# Side-chain replacements in a minibinder against a DUF2795 protein

The target was a bacterial DUF2795 domain-containing protein.

Target sequence: MTSQSHPRQAGHGESAEGHASPIDIQKALKGVDYPAVKADLVKHARESQADDAVVDLLTRIPDREYDTPASVSKEVGKLH

Starting binder sequence: SSYAEEQAERLKKEIAKRPLLKELADKYAEIYKEYAEKHPFKLTPEDLAELLEATAENEPGKTITEKEFLDILEWQKAPQ

Computed backbone of the complex, before any changes:
């Protein structure tokens, strides 16, 4: 018995299955020193106990050095 | 401080260039100035504006609230 068919909820204040808000991404990366490589970002998010959706998104961005928080958010946005 | 005020004016100009953010330029500049007067802040106004734009683009049609903006400022500084 599964509830996979969720009714649409009013507003997007809470992340639904596998969707991370851009604010959640930045919260998970609080304290990161840039420049940082992808592996550093993923490790930091996991150590900060970020939601699985956040970690998943970070594992999917290009494997490169990120100079700014904006550069990370831009790549995350391309995955949506 | 005149430094914080100068940085806030730069932020206002950078935000005004971005259609997703421009109506909030005055509000964000005021919040930023007050925050920068009380906390060490190393993120340039240009980098912050890019981050705000990338954040807004990740959730099209949604406005970054004042609380969310304050959270971003806190998370994108080096912790003390």
């Amino acid at each position: 018995m599964t509830s996979q068919s969720h009714p649409r909820q009013a507003g997007h204040g809470e992340s639904a299955e596998g969707h991370a808000s851009p604010i959640d991404i930045q919260k998970a990366l609080k304290g990161v020193d840039y420049p940082a490589v992808k592996a550093d970002l993923v490790k930091h998010a996991r150590e900060s106990q970020a939601d699985d959706a956040v970690v998943d998104l970070l594992t999917r961005i290009p494997d490169r050095e990120y100079d700014t928080p904006a550069s990370v958010s831009k790549e995350v946005g391309k995955l949506h | 401080s005149s430094y914080a005020e100068e940085q806030a004016e730069r932020l206002k100009k950078e935000i005004a260039k971005r259609p997703l953010l421009k109506e909030l330029a005055d509000k964000y500049a005021e919040i930023y100035k007050e925050y920068a007067e009380k906390h060490p802040f190393k993120l340039t106004p240009e980098d912050l504006a890019e981050l705000l734009e990338a954040t807004a683009e990740n959730e099209p049609g949604k406005t970054i609230t004042e609380k969310e903006f304050l959270d971003i400022l806190e998370w994108q500084k080096a912790p003390q």

All structures and changes in binding described here were predicted by computation, not measured.

## Candidate 1: T55I

In helix 3 of the starting binder, T55 lay against target P22. Its replacement by isoleucine was computed to be highly favorable, and this candidate became the reference, the design against which further changes were judged.

I55 reached both P22 and I23 on the target, while binder E50 gained a salt bridge to target K74. A larger side chain without a hydroxyl probably suited the two nonpolar target residues better.

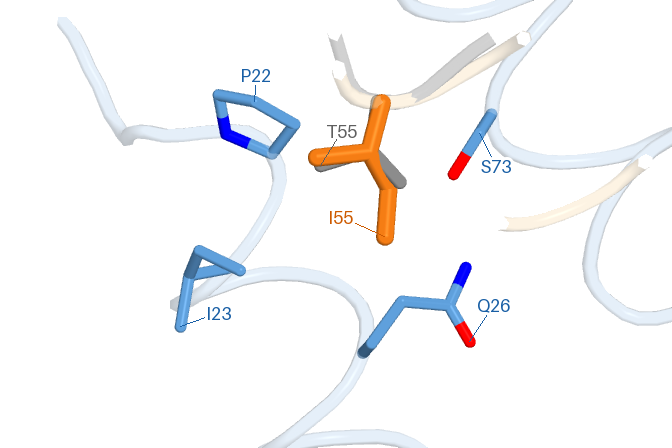
T55I beside target P22, I23, Q26 and S73, with the old side chain in gray, the new one in orange and target residues in blue. These views use one predicted model apiece and draw its polar contacts as dashes; a bond that most other predictions lack is treated as absent in the text.

## Candidate 2: N58I

Binder N58, in helix 3, touched target P22 and made a hydrogen bond to the backbone of target S73. With isoleucine here, predicted binding was much weaker, so N58 stayed.

I58 made neither contact and only grazed target Q26. A hydrocarbon side chain cannot replace an amide's hydrogen bond, which likely contributed to the loss.

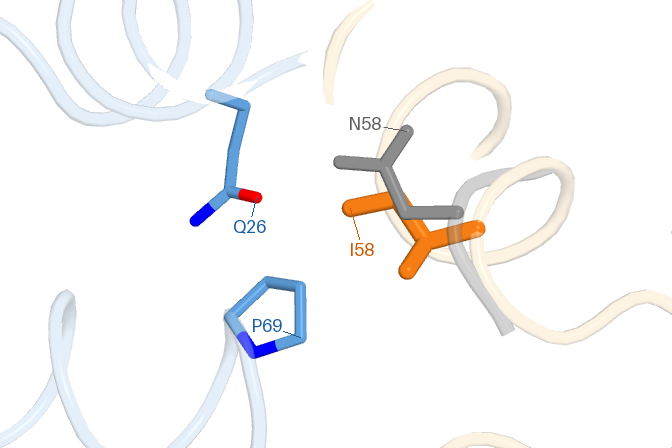
N58I with target Q26 and P69, the old binder superimposed on the new pose.

## Candidate 3: E68I

Isoleucine replaced E68, a residue of binder helix 4 that rested against target I23. The predicted effect was negative, and the reference was unchanged.

I68 still met I23. Elsewhere, binder I55 gained contact with target Q26, but binder I72 lost its contact with I23. The branched side chain may have disturbed neighboring packing, despite its nonpolar partner.

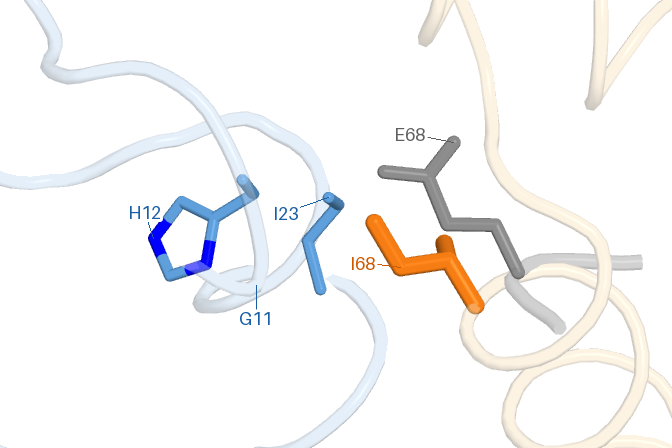
E68I with target G11, H12 and I23.

## Candidate 4: E50Q

In binder helix 3, E50 contacted target A70 and K74, forming a salt bridge with the latter. Glutamine, similar in size but uncharged, was predicted to be harmless, though it offered no gain and was not kept.

Q50 retained only a slight contact with A70. The salt bridge apparently contributed little, as is common for charge pairs exposed to water.

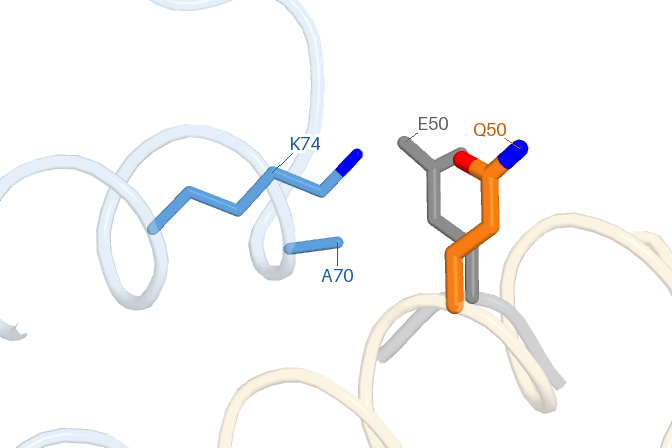
E50Q with target A70 and K74.

## Candidate 5: E68K

This replacement reversed the charge of binder E68, the helix 4 neighbor of target I23. It was computed to be strongly unfavorable and was discarded.

The binder adopted a different pose, with K68 just brushing target T68. Since isoleucine had also fared worse, the negative charge may have mattered, although the contacts showed no salt bridge to explain why.

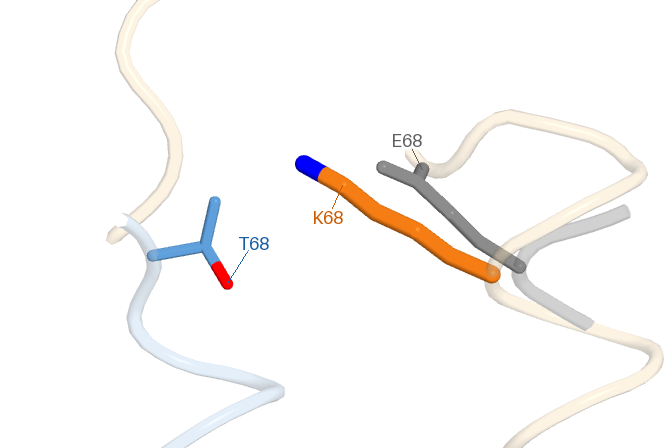
E68K with target T68, the old binder overlaid on the new pose.

## Candidate 6: L43F and L51F

Two binder leucines became phenylalanines: L43, a loop residue touching target P69, and L51, which lay in helix 3 against target Q26, P69 and A70. Predicted binding was far weaker, and both leucines were retained.

In the altered pose, F43 met target P22, while F51 met P22, I23, Q26 and S73. The rings may have been too bulky for the original fit around P69, but neither could be blamed individually.

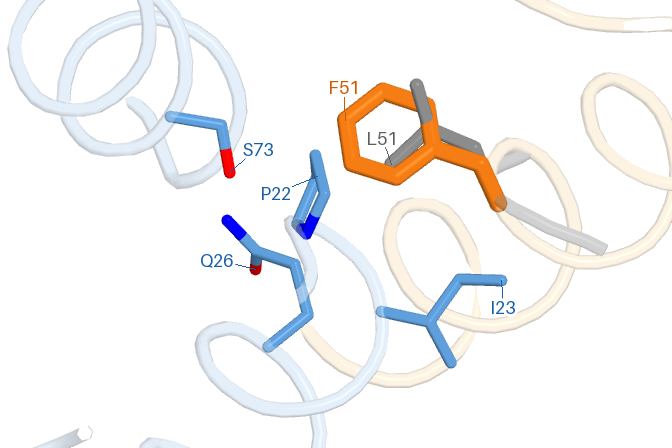
L51F with target P22, I23, Q26 and S73, the old binder superimposed on the new pose.

## Candidate 7: Y28F

Y28, in binder helix 2, had no consistent contact with the target. Removing its hydroxyl by replacement with phenylalanine was predicted to be helpful, and this candidate became the reference.

F28 made no lasting target contact either, so the interface did not explain the gain. Better packing within the binder was one possibility.

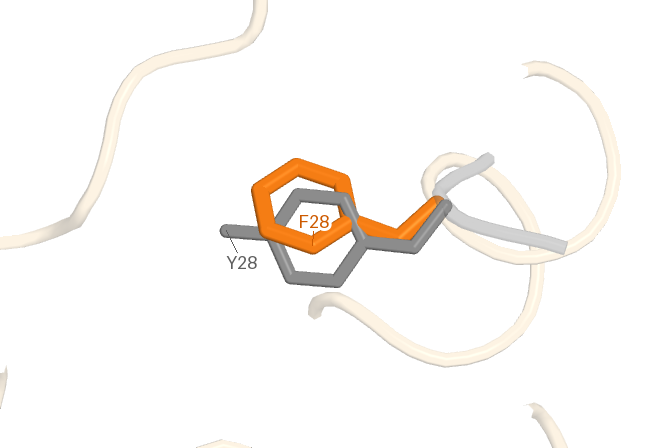
Y28F, with no target residue near enough to be shown.

## Candidate 8: K42E

Glutamate replaced binder K42, a loop residue that formed a salt bridge with target D33. The predicted effect was strongly negative, so the reference kept its lysine.

E42 found no stable partner on the target, and the pose changed. Exchanging attraction to D33 for repulsion probably removed an anchor.

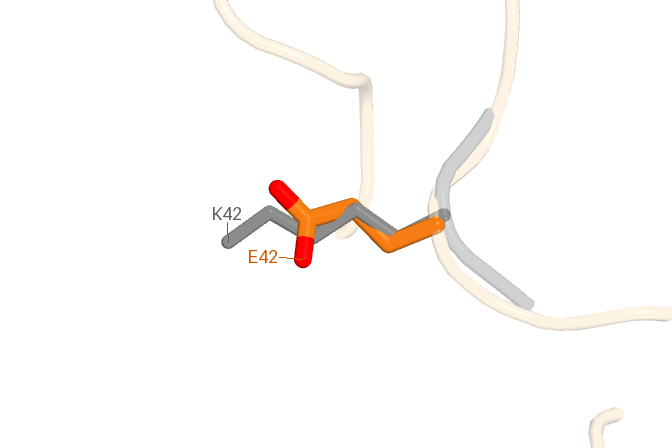
K42E, with the old binder overlaid on the new pose and no target residue near enough to be shown.

## Candidate 9: W75A

The large ring of W75, in binder helix 4, spanned target I23, Q26, K27 and K30. Cutting it back to alanine left predicted binding about the same, and the reference stood.

A75 only skimmed target Q26, K27, K30 and G31. Binder A54 gained packing against target K74, and binder E74 formed a salt bridge with target K30, although binder K77 brought a like charge near K30. The added packing and salt bridge may have compensated for the missing ring.

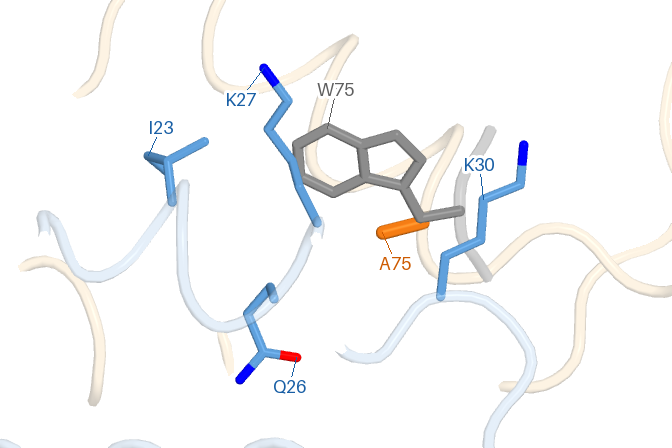
W75A with target I23, Q26, K27 and K30.

## Candidate 10: E59M and L70K

Methionine replaced binder E59, a loop residue against target P22, and lysine replaced L70, which had no regular target contact from helix 4. The pair was computed to be favorable, and both replacements entered the reference.

M59 stayed against P22, and K70 likewise lacked a steady partner. Binder A54 and I72 lost contact with target S73 and I23, respectively. Methionine may have matched the nonpolar proline better, or lysine may have suited the binder's surface; their contributions were not separated.

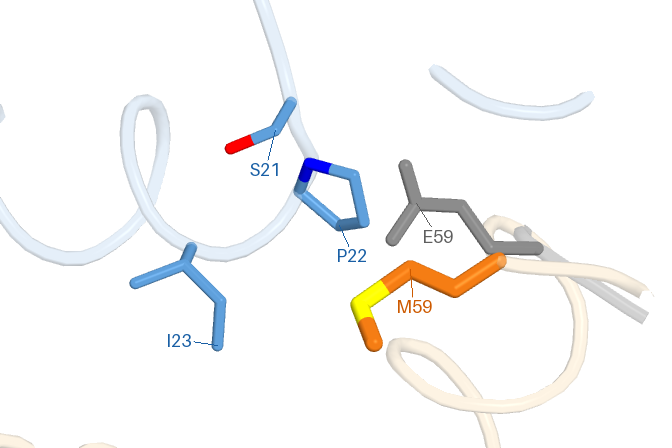
E59M with target S21, P22 and I23.

## Candidate 11: E50L

In this reference, E50 of binder helix 3 made only a glancing contact with target A70. Leucine in its place was predicted to be very harmful and was not adopted.

L50 lay against target I23 in a different pose. Because glutamine had been tolerated earlier, the likelier cause was the added hydrophobic surface favoring another arrangement, rather than the lost charge.

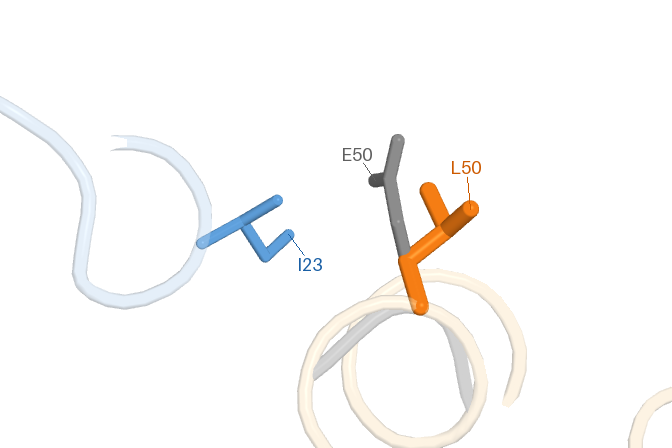
E50L with target I23, the old binder superimposed on the new pose.

## Candidate 12: L43W and M59F

Aromatic residues replaced two binder loop residues, L43 against target P69 and M59 against target P22. Predicted binding became much weaker, and neither replacement was carried forward.

W43 still touched P69, and F59 reached target S21 as well as P22, but binder K42 lost its hydrogen bond to the backbone of target G31. A bulky neighbor at position 43 could have displaced K42, though F59 may also have contributed.

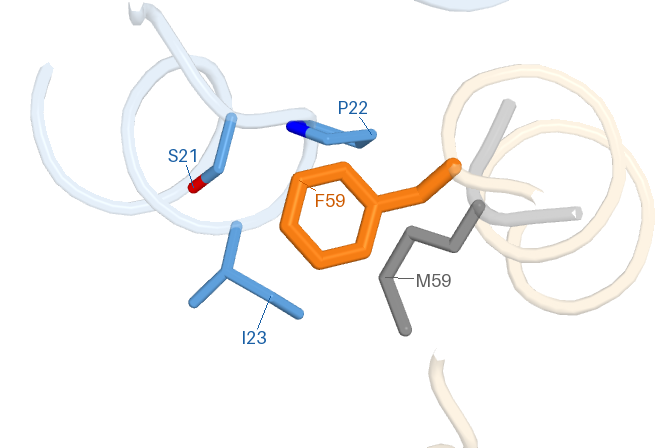
M59F with target S21, P22 and I23.

## Candidate 13: E68D and W75A

Two side chains in binder helix 4 were shortened: E68, which touched target I23, and W75, which covered target I23, Q26, K27 and K30. The combination was computed to be unfavorable, leaving the reference in place.

D68 still met I23, whereas A75 made only faint contacts. Binder M59 and D71 gained packing against target I23 and K27, respectively, and binder K67 approached the like charge of K27. Binder N58 lost both its contact with target P22 and its hydrogen bond to target S73, which may explain the decline. W75A alone had been neutral in an earlier reference, pointing to E68D or the combination.

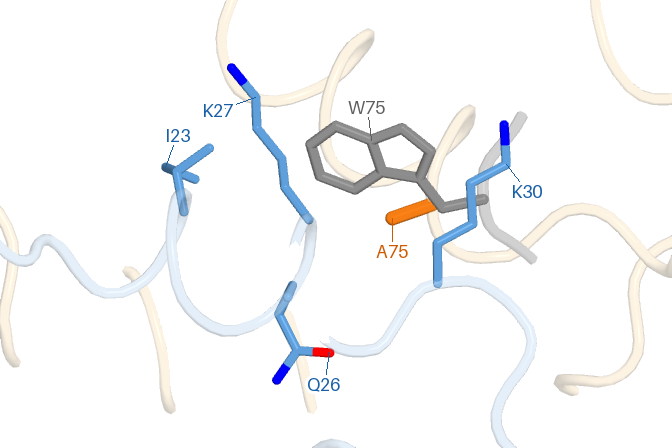
W75A with target I23, Q26, K27 and K30.

## Candidate 14: I55Y and N58T

In binder helix 3, I55 contacted target P22 and I23, while N58 touched P22 and hydrogen-bonded to the backbone of target S73. Replacing them with tyrosine and threonine had a large negative predicted effect, and the pair was rejected.

The binder could not be placed reliably on the target. Tyrosine may have been too large, or threonine too short to reach S73, but there were no dependable contacts to distinguish these explanations.

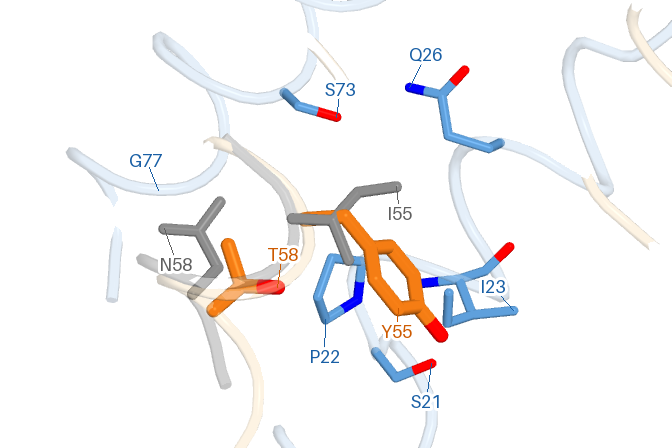
I55Y and N58T laid onto the earlier design's pose, with target S21, P22, I23, Q26, S73 and G77.

## Candidate 15: M59K

Lysine replaced M59, the binder loop residue resting on target P22. The change was predicted to be severely harmful, so methionine remained.

The binder shifted pose, bringing K59 against target P69. Glutamate, methionine and phenylalanine had all stayed beside P22, suggesting that positive charge in particular was poorly tolerated here.

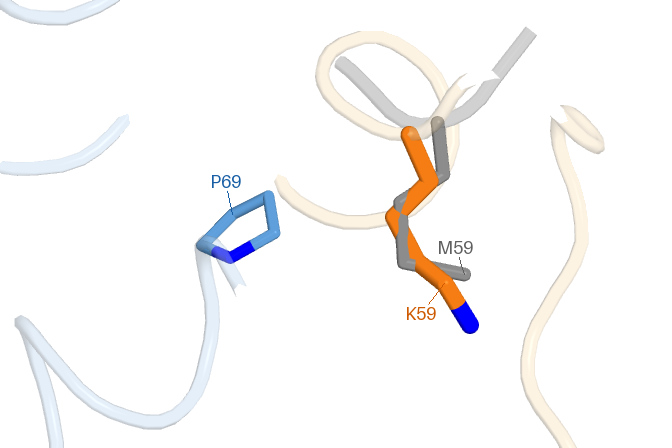
M59K with target P69, the old binder overlaid on the new pose.

## Candidate 16: L43I

Binder L43, which touched target P69 from a loop, was exchanged for its isomer isoleucine. The predicted effect was neutral, and the reference kept leucine.

I43 preserved the P69 contact. At this size, the position seemed indifferent to where the nonpolar side chain branched.

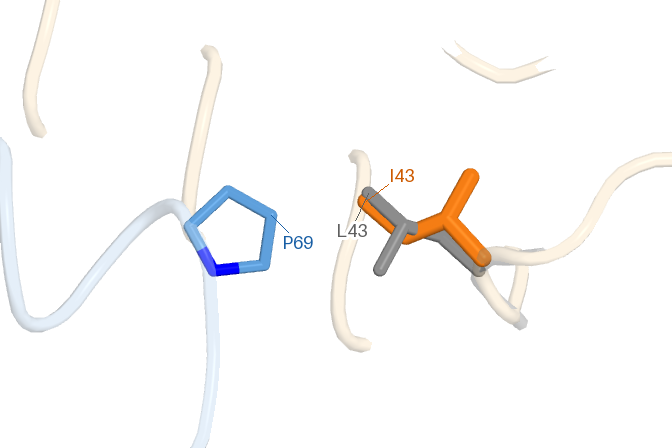
L43I with target P69.

## Candidate 17: I55T

I55, set against target P22 and I23 in binder helix 3, was returned to the starting threonine. Predicted binding was far weaker, and isoleucine was retained.

In a changed pose, T55 had only marginal contacts with target Q26, P69 and A70. This mirrored candidate 1 and supported the inference that nonpolar packing across P22 and I23 helped hold the binder in position.

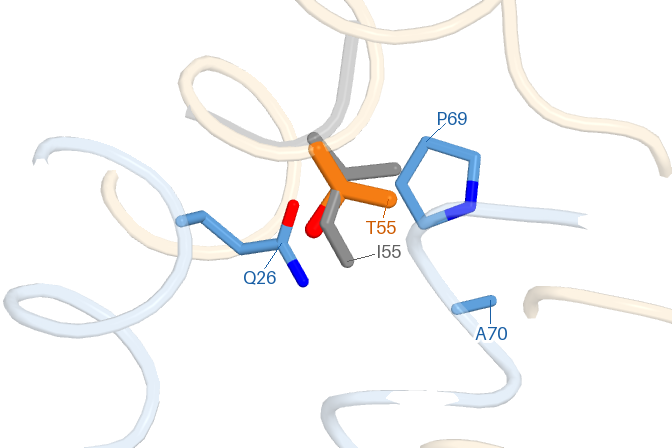
I55T with target Q26, P69 and A70, the old binder superimposed on the new pose.

## Candidate 18: L51V and A54G

Two residues of binder helix 3 were made smaller: L51, which contacted target Q26, P69 and A70, and A54, which lightly touched target A70, S73 and K74. Together the replacements were computed to be highly unfavorable, and neither was kept.

No reliable pose emerged. Lost packing and a less stable helix were both plausible causes, since valine and glycine favor helices less than leucine and alanine do. The separate effects remained unknown.

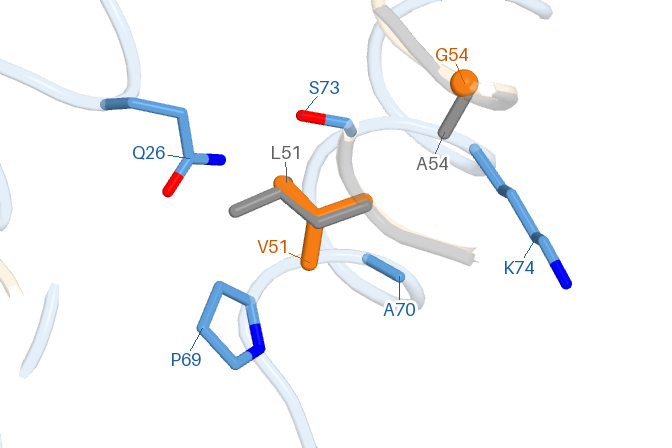
L51V and A54G laid onto the earlier design's pose, with target Q26, P69, A70, S73 and K74.

## What the predictions favored

The best design was candidate 10, which carried Y28F, T55I, E59M and L70K and had much stronger predicted binding than the start.

Final binder sequence: SSYAEEQAERLKKEIAKRPLLKELADKFAEIYKEYAEKHPFKLTPEDLAELLEAIAENMPGKTITEKEFKDILEWQKAPQ

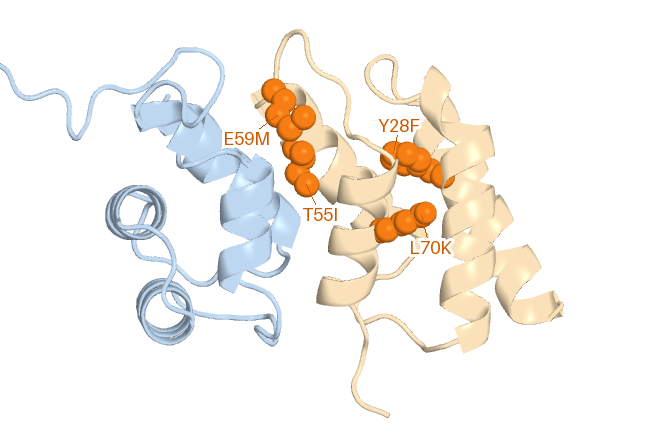
The final complex, with the target in pale blue, the binder in pale orange and side chains that differ from the start as orange spheres.

The predictions favored medium-sized nonpolar side chains against the target's helices: binder I55 on P22 and I23, L51 on Q26, P69 and A70, and leucine or isoleucine at position 43 on P69. The evidence was clearest for I55. Binder M59 also covered P22, although its benefit could not be separated from that of K70, and F28 was favored without steady target contact.

Two polar anchors appeared important: binder N58, hydrogen-bonded to the backbone of target S73, and binder K42, paired with target D33 and bonded to the backbone of G31 and V32. Glutamate was the preferred residue tried at binder position 68. By contrast, the broad contacts of binder W75 and the charge of E50 could each be given up at little predicted cost.

The predictions argued against removing either anchor, or placing threonine at binder position 55, lysine at 59 or 68, or leucine at 50. On the weaker evidence of paired replacements, they also disfavored aromatic bulk at 43, 51, 55 and 59, and shrinking 51 and 54 together.